# Fitting a nanobody to a lysine-rich peptidase surface

A surface rich in lysine and arginine poses a mixed chemical problem: a binder must accommodate flexible positive charges while fitting the nonpolar patches and backbone groups between them. Here that surface belongs to a peptidase M15B domain-containing protein from the Patescibacteria group, and the binder is a nanobody. All structures and changes in binding described here are computed, not measured.

Target: MNDQNFKISPLEKQLVNSIVRKVEVEKKKHEMKTINFNGLFGLLDGEEQALADKVKNLNPRTFGFKGRYLGIQKAPKNLVPLRGQKYRWKGKTEKITTQYISRETYIAYKKLNVALYKDTGCKLLIASGYRSPAYQTTTFLWYLKYYKFNIKKTAKRVAMQGYSEHGYPKRQAVDFVTLGGIPTDTKPLDFAKTVEYKWLSENAGHFGFYESYPKGNKLGLMFEPWHWQYRGK

Starting nanobody: QVQLQESGGGLVQAGGSLRLSCAVSGITPSTYTMYWYRQAPGKQRELVAIISRKDVTNYADSAKGRFTISRDNTKNTVYLQMDNLKPEDTAVYYCNAVDDDDSYWGQGTQVTVSS

Computed backbone of the complex, before any changes:
């Protein structure tokens, strides 16, 4: 299927903009990372629901994604909240919103961080943990707007719902960030230049963490040196 | 007060070398990671080299094999040795120290590489 034939109408662009706006407002009011599709659709009018459903049902292979379908699963009840994380960027404190990770991932992450600190003096924070499939749909729409409705470019940046390892709690992924705020939104590939990434590449497997989207991967996603999947020992 | 002062910049011909220094005061030597960044006119600031609190290093691809970051804890000074300089290396170079509490920036030093 030729992904160059997918087009989003002017009305659909307006609906994406409206959905993104509504979701951003709700994020300021309460936690959204565990929302299900009923909760998401409850925020939307009928035309917006139809668009979200259309996006939910897109085939990512049309846009070059070659990873596995992981499914639409309910958020586990035993997620560990990570609150109060902060880092420093350009002389300012940046607060990370509450992240959620499975208990097994949390235990492994703590052991990984102890070993990283012992070897290098560096520490890693969790910039992104669990994201439900419905939340992932909102993330995809946000990047679709950001990339000026270029769906192929968006699909290289963001896995679609049901294909994101962040929504797969059996083998949950995390996105790391350094105490210095690397990666930033403007320089995501700077993470590959850090001591933390070098150490992860050599040692993370001992703690059950594996890089899902290395440089040159054939999965149709960009190189994501911050993205590490907990797979167990 | 934490202060970072870069020095050692200047004008050099392509193929030449410079050694940049970042003198650090107000924080203990073994408590911060040091980054060197550079920014060319009209471009965004980019990471060049890093040395961790335990002297573990890494480099941007553009710097590997040509630049060396090092630290002298007795002087609380971090160095960037730049060899085989190219016109593309022309930029303002900044040091950035990060500890558990904050991130501190120097004012920068100009490096100009003529062809």

Numbering is sequential along each chain, not by an antibody scheme. Each mutant is built on, and compared with, the best design so far, called the working design. Swaps are always in the nanobody.

## 1. I50→L and S103→T

I50 in CDR2 rests against the target's T194 and V195, while S103 in CDR3 meets its R88. Together the swaps are predicted to be strongly deleterious, leaving no reliable model of the complex. Moved branching at 50 or an added methyl at 103 could spoil the fit, but their effects cannot be separated.

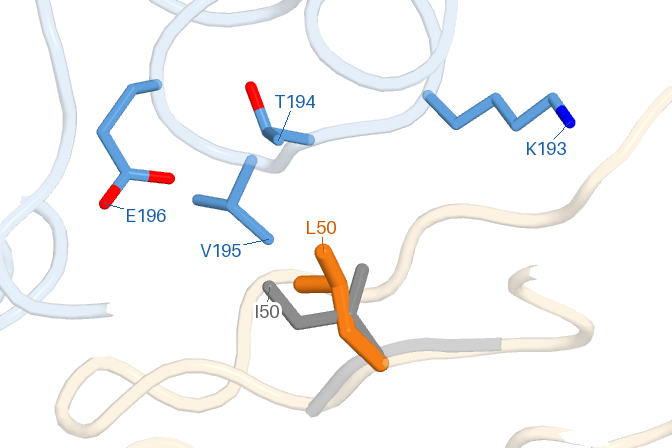
I50→L overlaid on the earlier pose near target K193 to E196, with the old side chain gray, the new one orange and target residues blue. The close-ups each come from a single predicted structure, whose polar contacts are dashed; a bond that most other predictions lack is treated as absent in the text.

## 2. D102→P and S103→A

Both CDR3 residues touch the target's R88, D102 through a salt bridge. The prediction is sharply deleterious, and the binding mode becomes uncertain. Proline removes the charge and constrains the backbone, while alanine removes a hydroxyl; either could be responsible.

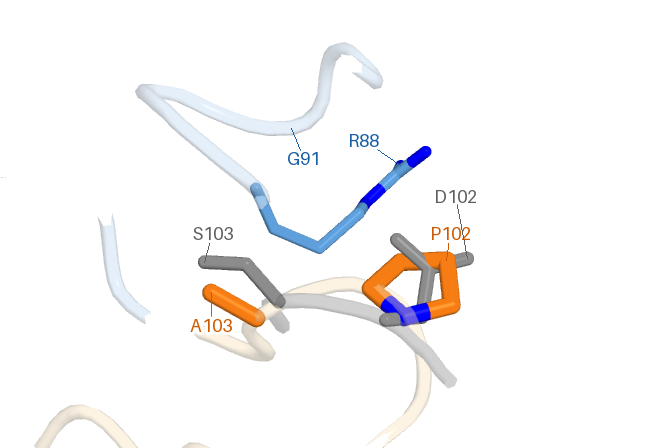
D102→P and S103→A with target R88 and G91.

## 3. T33→R

T33 in CDR1 only grazes the target's C122. Arginine is predicted to be highly deleterious, with no dependable placement of the nanobody. A long cation may be hard to accommodate so near the target's K123.

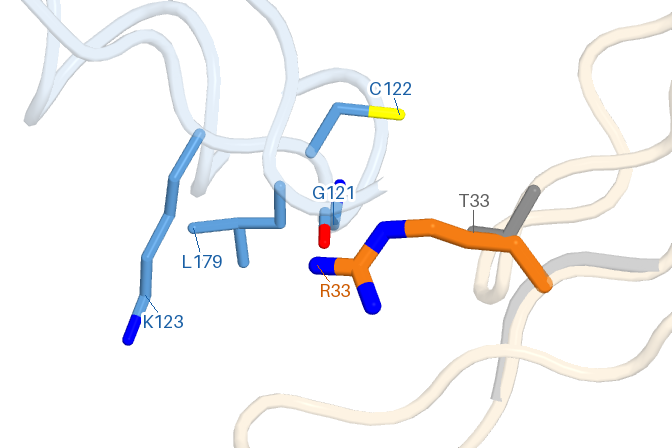
T33→R overlaid on the earlier pose near target G121, C122, K123 and L179.

## 4. S52→V

S52 in CDR2 hydrogen-bonds to the backbone of the target's T120 and nestles against T120 and V195. A strongly deleterious effect is predicted, and the pose is unresolved. Valine is bulkier and lacks a hydroxyl, so it probably disturbs a snug polar contact.

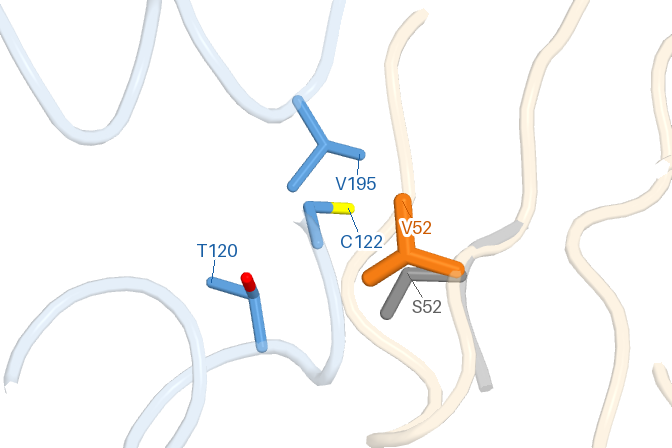
S52→V overlaid on the earlier pose near target T120, C122 and V195.

## 5. R53→I

R53 in CDR2 lies against the target's G121 and hydrogen-bonds to its backbone. This swap is predicted to be beneficial and enters the working design.

I53 keeps the packing without the hydrogen bond. In the framework, Q44 reaches the target's T186 and E46 gains a salt bridge with its K187. Meanwhile S52, K54 and D102 lose packing against target V195, K118 and R88, respectively. Shedding a positive charge beside a basic surface may help, as may the shifted contacts.

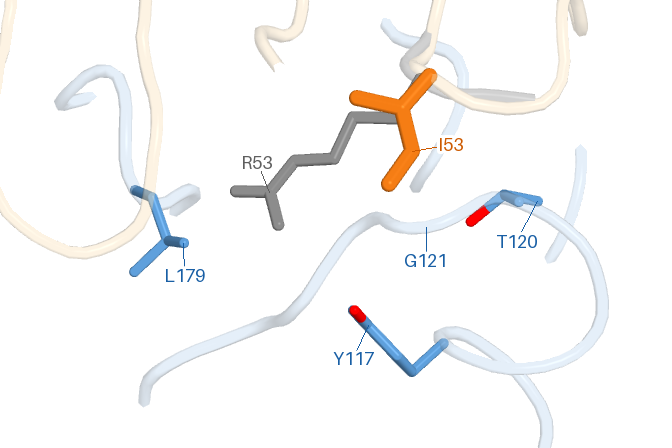
R53→I with target Y117, T120, G121 and L179.

## 6. V56→Y

V56 in CDR2 sits against the target's T120 and V195. Tyrosine is predicted to be severely deleterious, and no credible complex emerges. Its ring is probably too large for the space beside these helical residues.

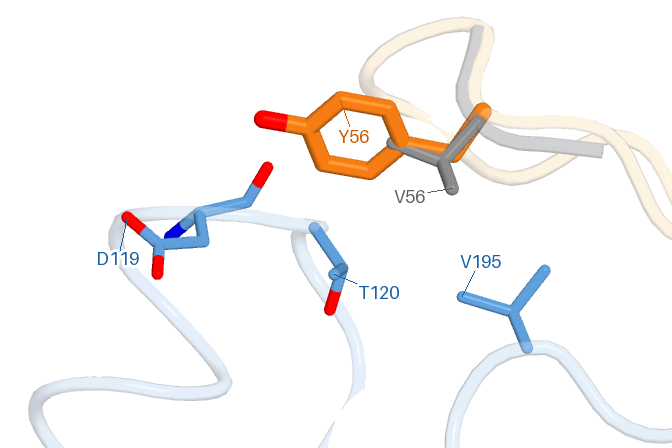
V56→Y overlaid on the earlier pose near target D119, T120 and V195.

## 7. S52→N

In the working design, S52 still hydrogen-bonds to the target's T120 backbone. The predicted effect of asparagine is strongly deleterious, with the pose left in doubt. An amide can form hydrogen bonds, so this result and valine's together suggest that serine's small size matters.

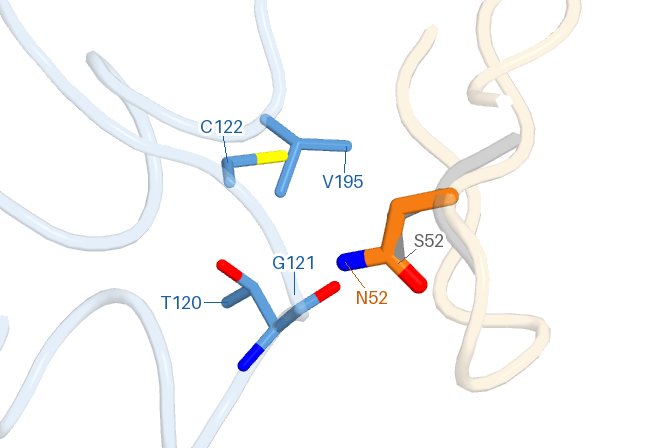
S52→N overlaid on the earlier pose near target T120, G121, C122 and V195.

## 8. V98→T

V98 in CDR3 leans on the target's L179 and G180. The mutant gives no trustworthy pose, and the swap is predicted to be very deleterious. Threonine nearly matches valine in shape, so the likely problem is a hydroxyl at a nonpolar contact.

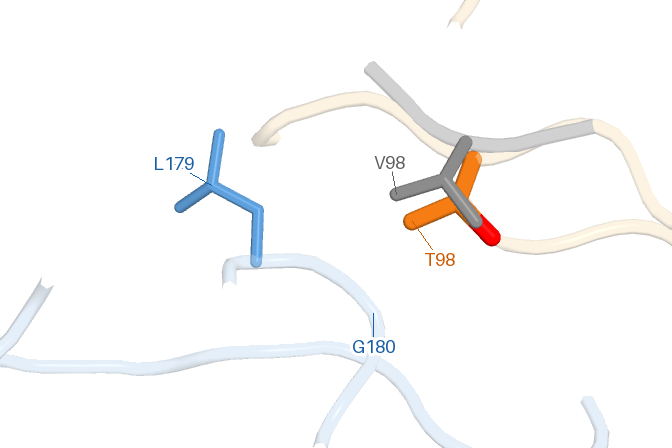
V98→T overlaid on the earlier pose near target L179 and G180.

## 9. N58→L

N58 in CDR2 hydrogen-bonds to the backbone of the target's K193 and T194, touching both along with V195 and K198. Leucine is predicted to be strongly deleterious, and the nanobody cannot be placed with confidence. Similar size apparently does not compensate for losing the amide's hydrogen bonds.

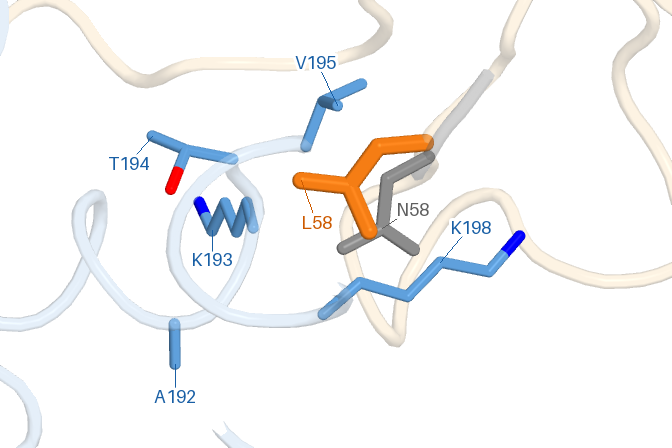
N58→L overlaid on the earlier pose near target A192 to V195 and K198.

## 10. N58→Y

Tyrosine replaces the same amide, which reaches the target's K193 and T194 backbone. The prediction is heavily deleterious, without a settled binding mode. Tyrosine's hydroxyl probably sits too far out to reproduce those bonds.

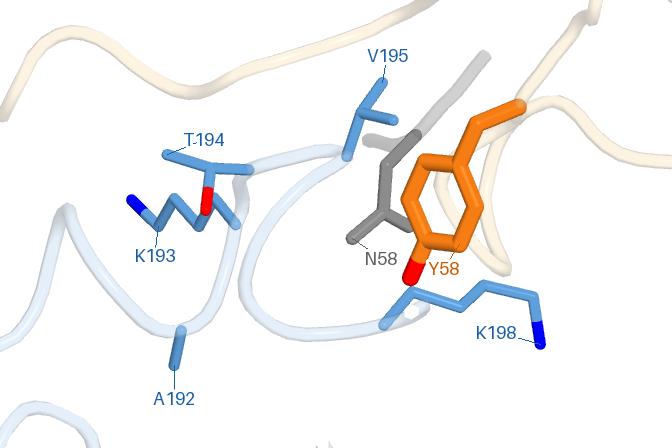
N58→Y with target A192 to V195 and K198.

## 11. D99→S

D99 in CDR3 makes only glancing contact with the target's L179. Serine is predicted to be beneficial, and the working design now carries it alongside I53. S99 touches L179 just as lightly, so contacts do not explain the gain. A small, uncharged residue may suit the loop's conformation.

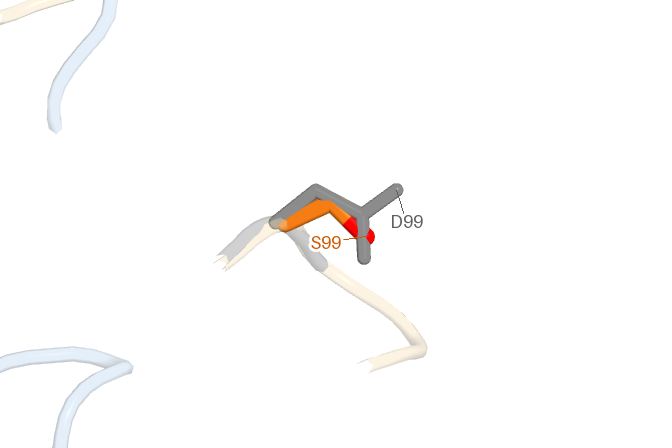
D99→S, with no target residue close enough to draw.

## 12. N58→G

Glycine removes the side chain that bonds to the target's K193 and T194. This is predicted to be strongly deleterious and yields no convincing pose. Since glycine cannot crowd anything, the simplest explanation for all the results at 58 is loss of the amide's hydrogen bonds.

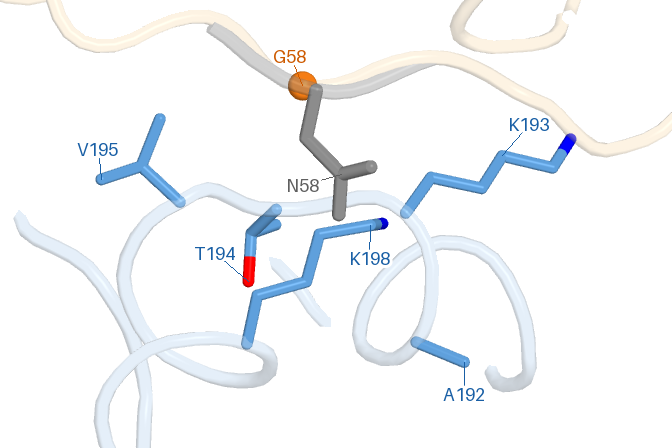
N58→G with target A192 to V195 and K198.

## 13. V98→Q

Glutamine replaces the valine resting on the target's L179 and G180. The effect is predicted to be highly deleterious.

Q98 keeps that packing and even hydrogen-bonds to the L179 backbone. However, framework Y37 and W105 lose contact with the target's W89, and E46 no longer packs against its K187. The new bond apparently cannot offset those losses. As with threonine, a polar group seems ill suited here.

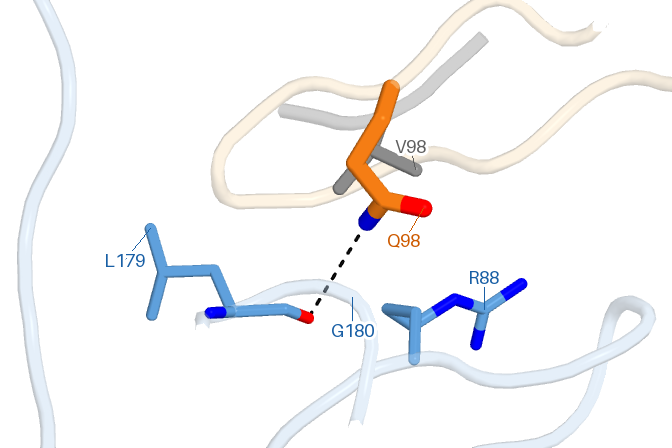
V98→Q with target R88, L179 and G180.

## 14. S99→I

S99 just brushes the target's L179. Isoleucine is predicted to be severely deleterious, leaving the complex poorly defined. Contacts offer little explanation, but removing aspartate's charge is evidently not enough: a bulky, branched side chain may distort CDR3.

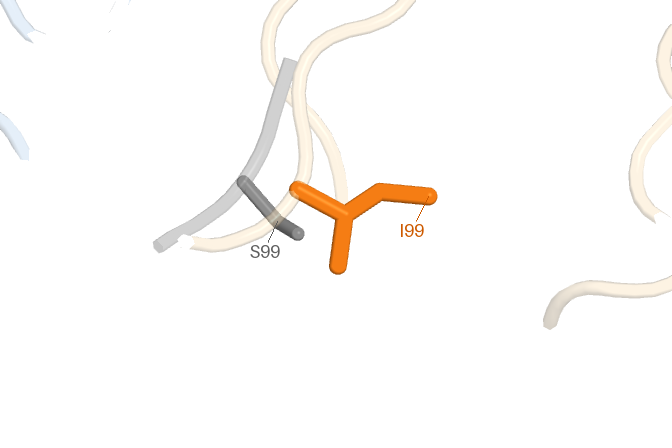
S99→I overlaid on the earlier pose, with no target residue close enough to draw.

## 15. S103→F

S103 lies against the target's R88. A strongly deleterious result is predicted, with no reliable pose. Aromatic rings can stack on arginine, but this one may lack room. The earlier threonine and alanine mutants also fared poorly, though each carried a second swap.

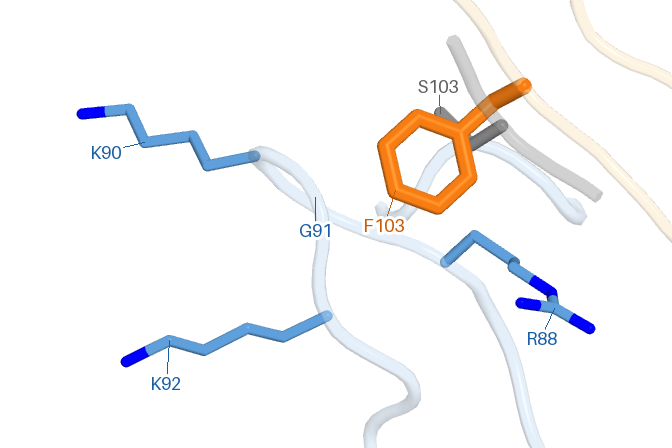
S103→F with target R88, K90, G91 and K92.

## 16. T33→I and D100→E

T33 scarcely reaches the target's C122, while D100 in CDR3 packs against its K123 and forms a salt bridge with it. The pair is predicted to be beneficial, and both swaps are kept.

I33 now packs against C122, and E100 retains the salt bridge without the packing. The backbone of I53 gains a hydrogen bond to the target's T120 backbone, and that of D101 gains one to its R88. Isoleucine may supply nonpolar contact without arginine's length and charge, but neither swap can be credited alone.

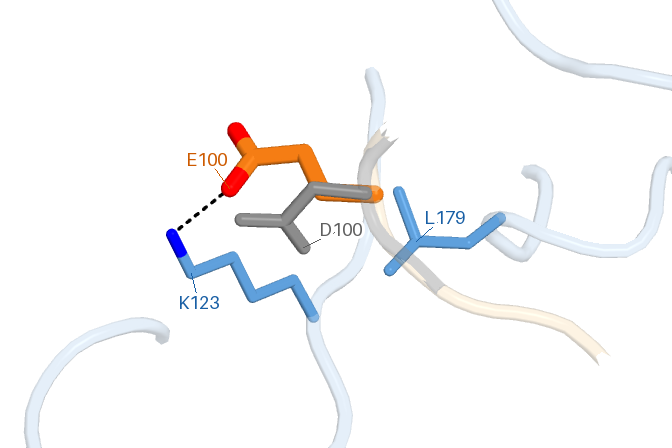
D100→E with target K123 and L179.

## What the target wants

The best design combines T33→I, R53→I, D99→S and D100→E. Its interface is modelled with confidence, and it is predicted to bind far better than the starting nanobody.

Final nanobody: QVQLQESGGGLVQAGGSLRLSCAVSGITPSTYIMYWYRQAPGKQRELVAIISIKDVTNYADSAKGRFTISRDNTKNTVYLQMDNLKPEDTAVYYCNAVSEDDSYWGQGTQVTVSS

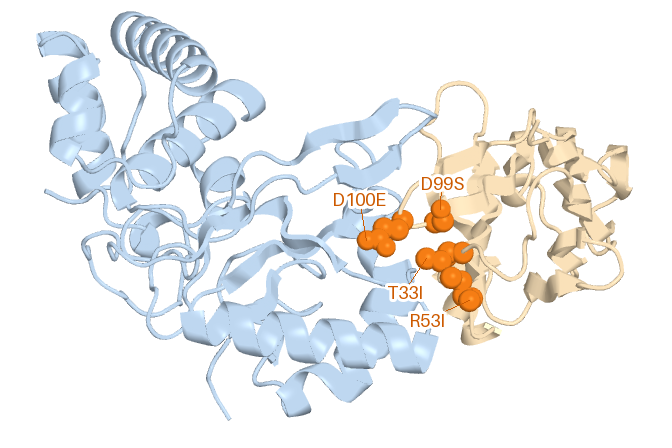
The whole final complex, with the target pale blue, the nanobody pale orange and side chains that differ from the start as orange spheres.

The predictions favor a closely fitted CDR2, with small, polar S52 and the N58 amide bonding to the target's backbone at T120 and at K193 and T194. Compact nonpolar side chains suit the neighboring patches: V56 against target T120 and V195, I53 against G121, and V98 against L179 and G180. I50 and I33 fit this pattern, though neither is tested alone.

Serine is the favored residue among those tried at 99 and 103. The final model also pairs the nanobody's acidic E46, D61 and E100 with target lysines, and rests framework Y37 and W105 on target W89, although these contacts are not tested individually.

The predictions argue against arginine at 33 or 53, larger side chains at 52, aromatic rings at 56 or 103, polar groups at 98, isoleucine at 99, and giving up the amide at 58.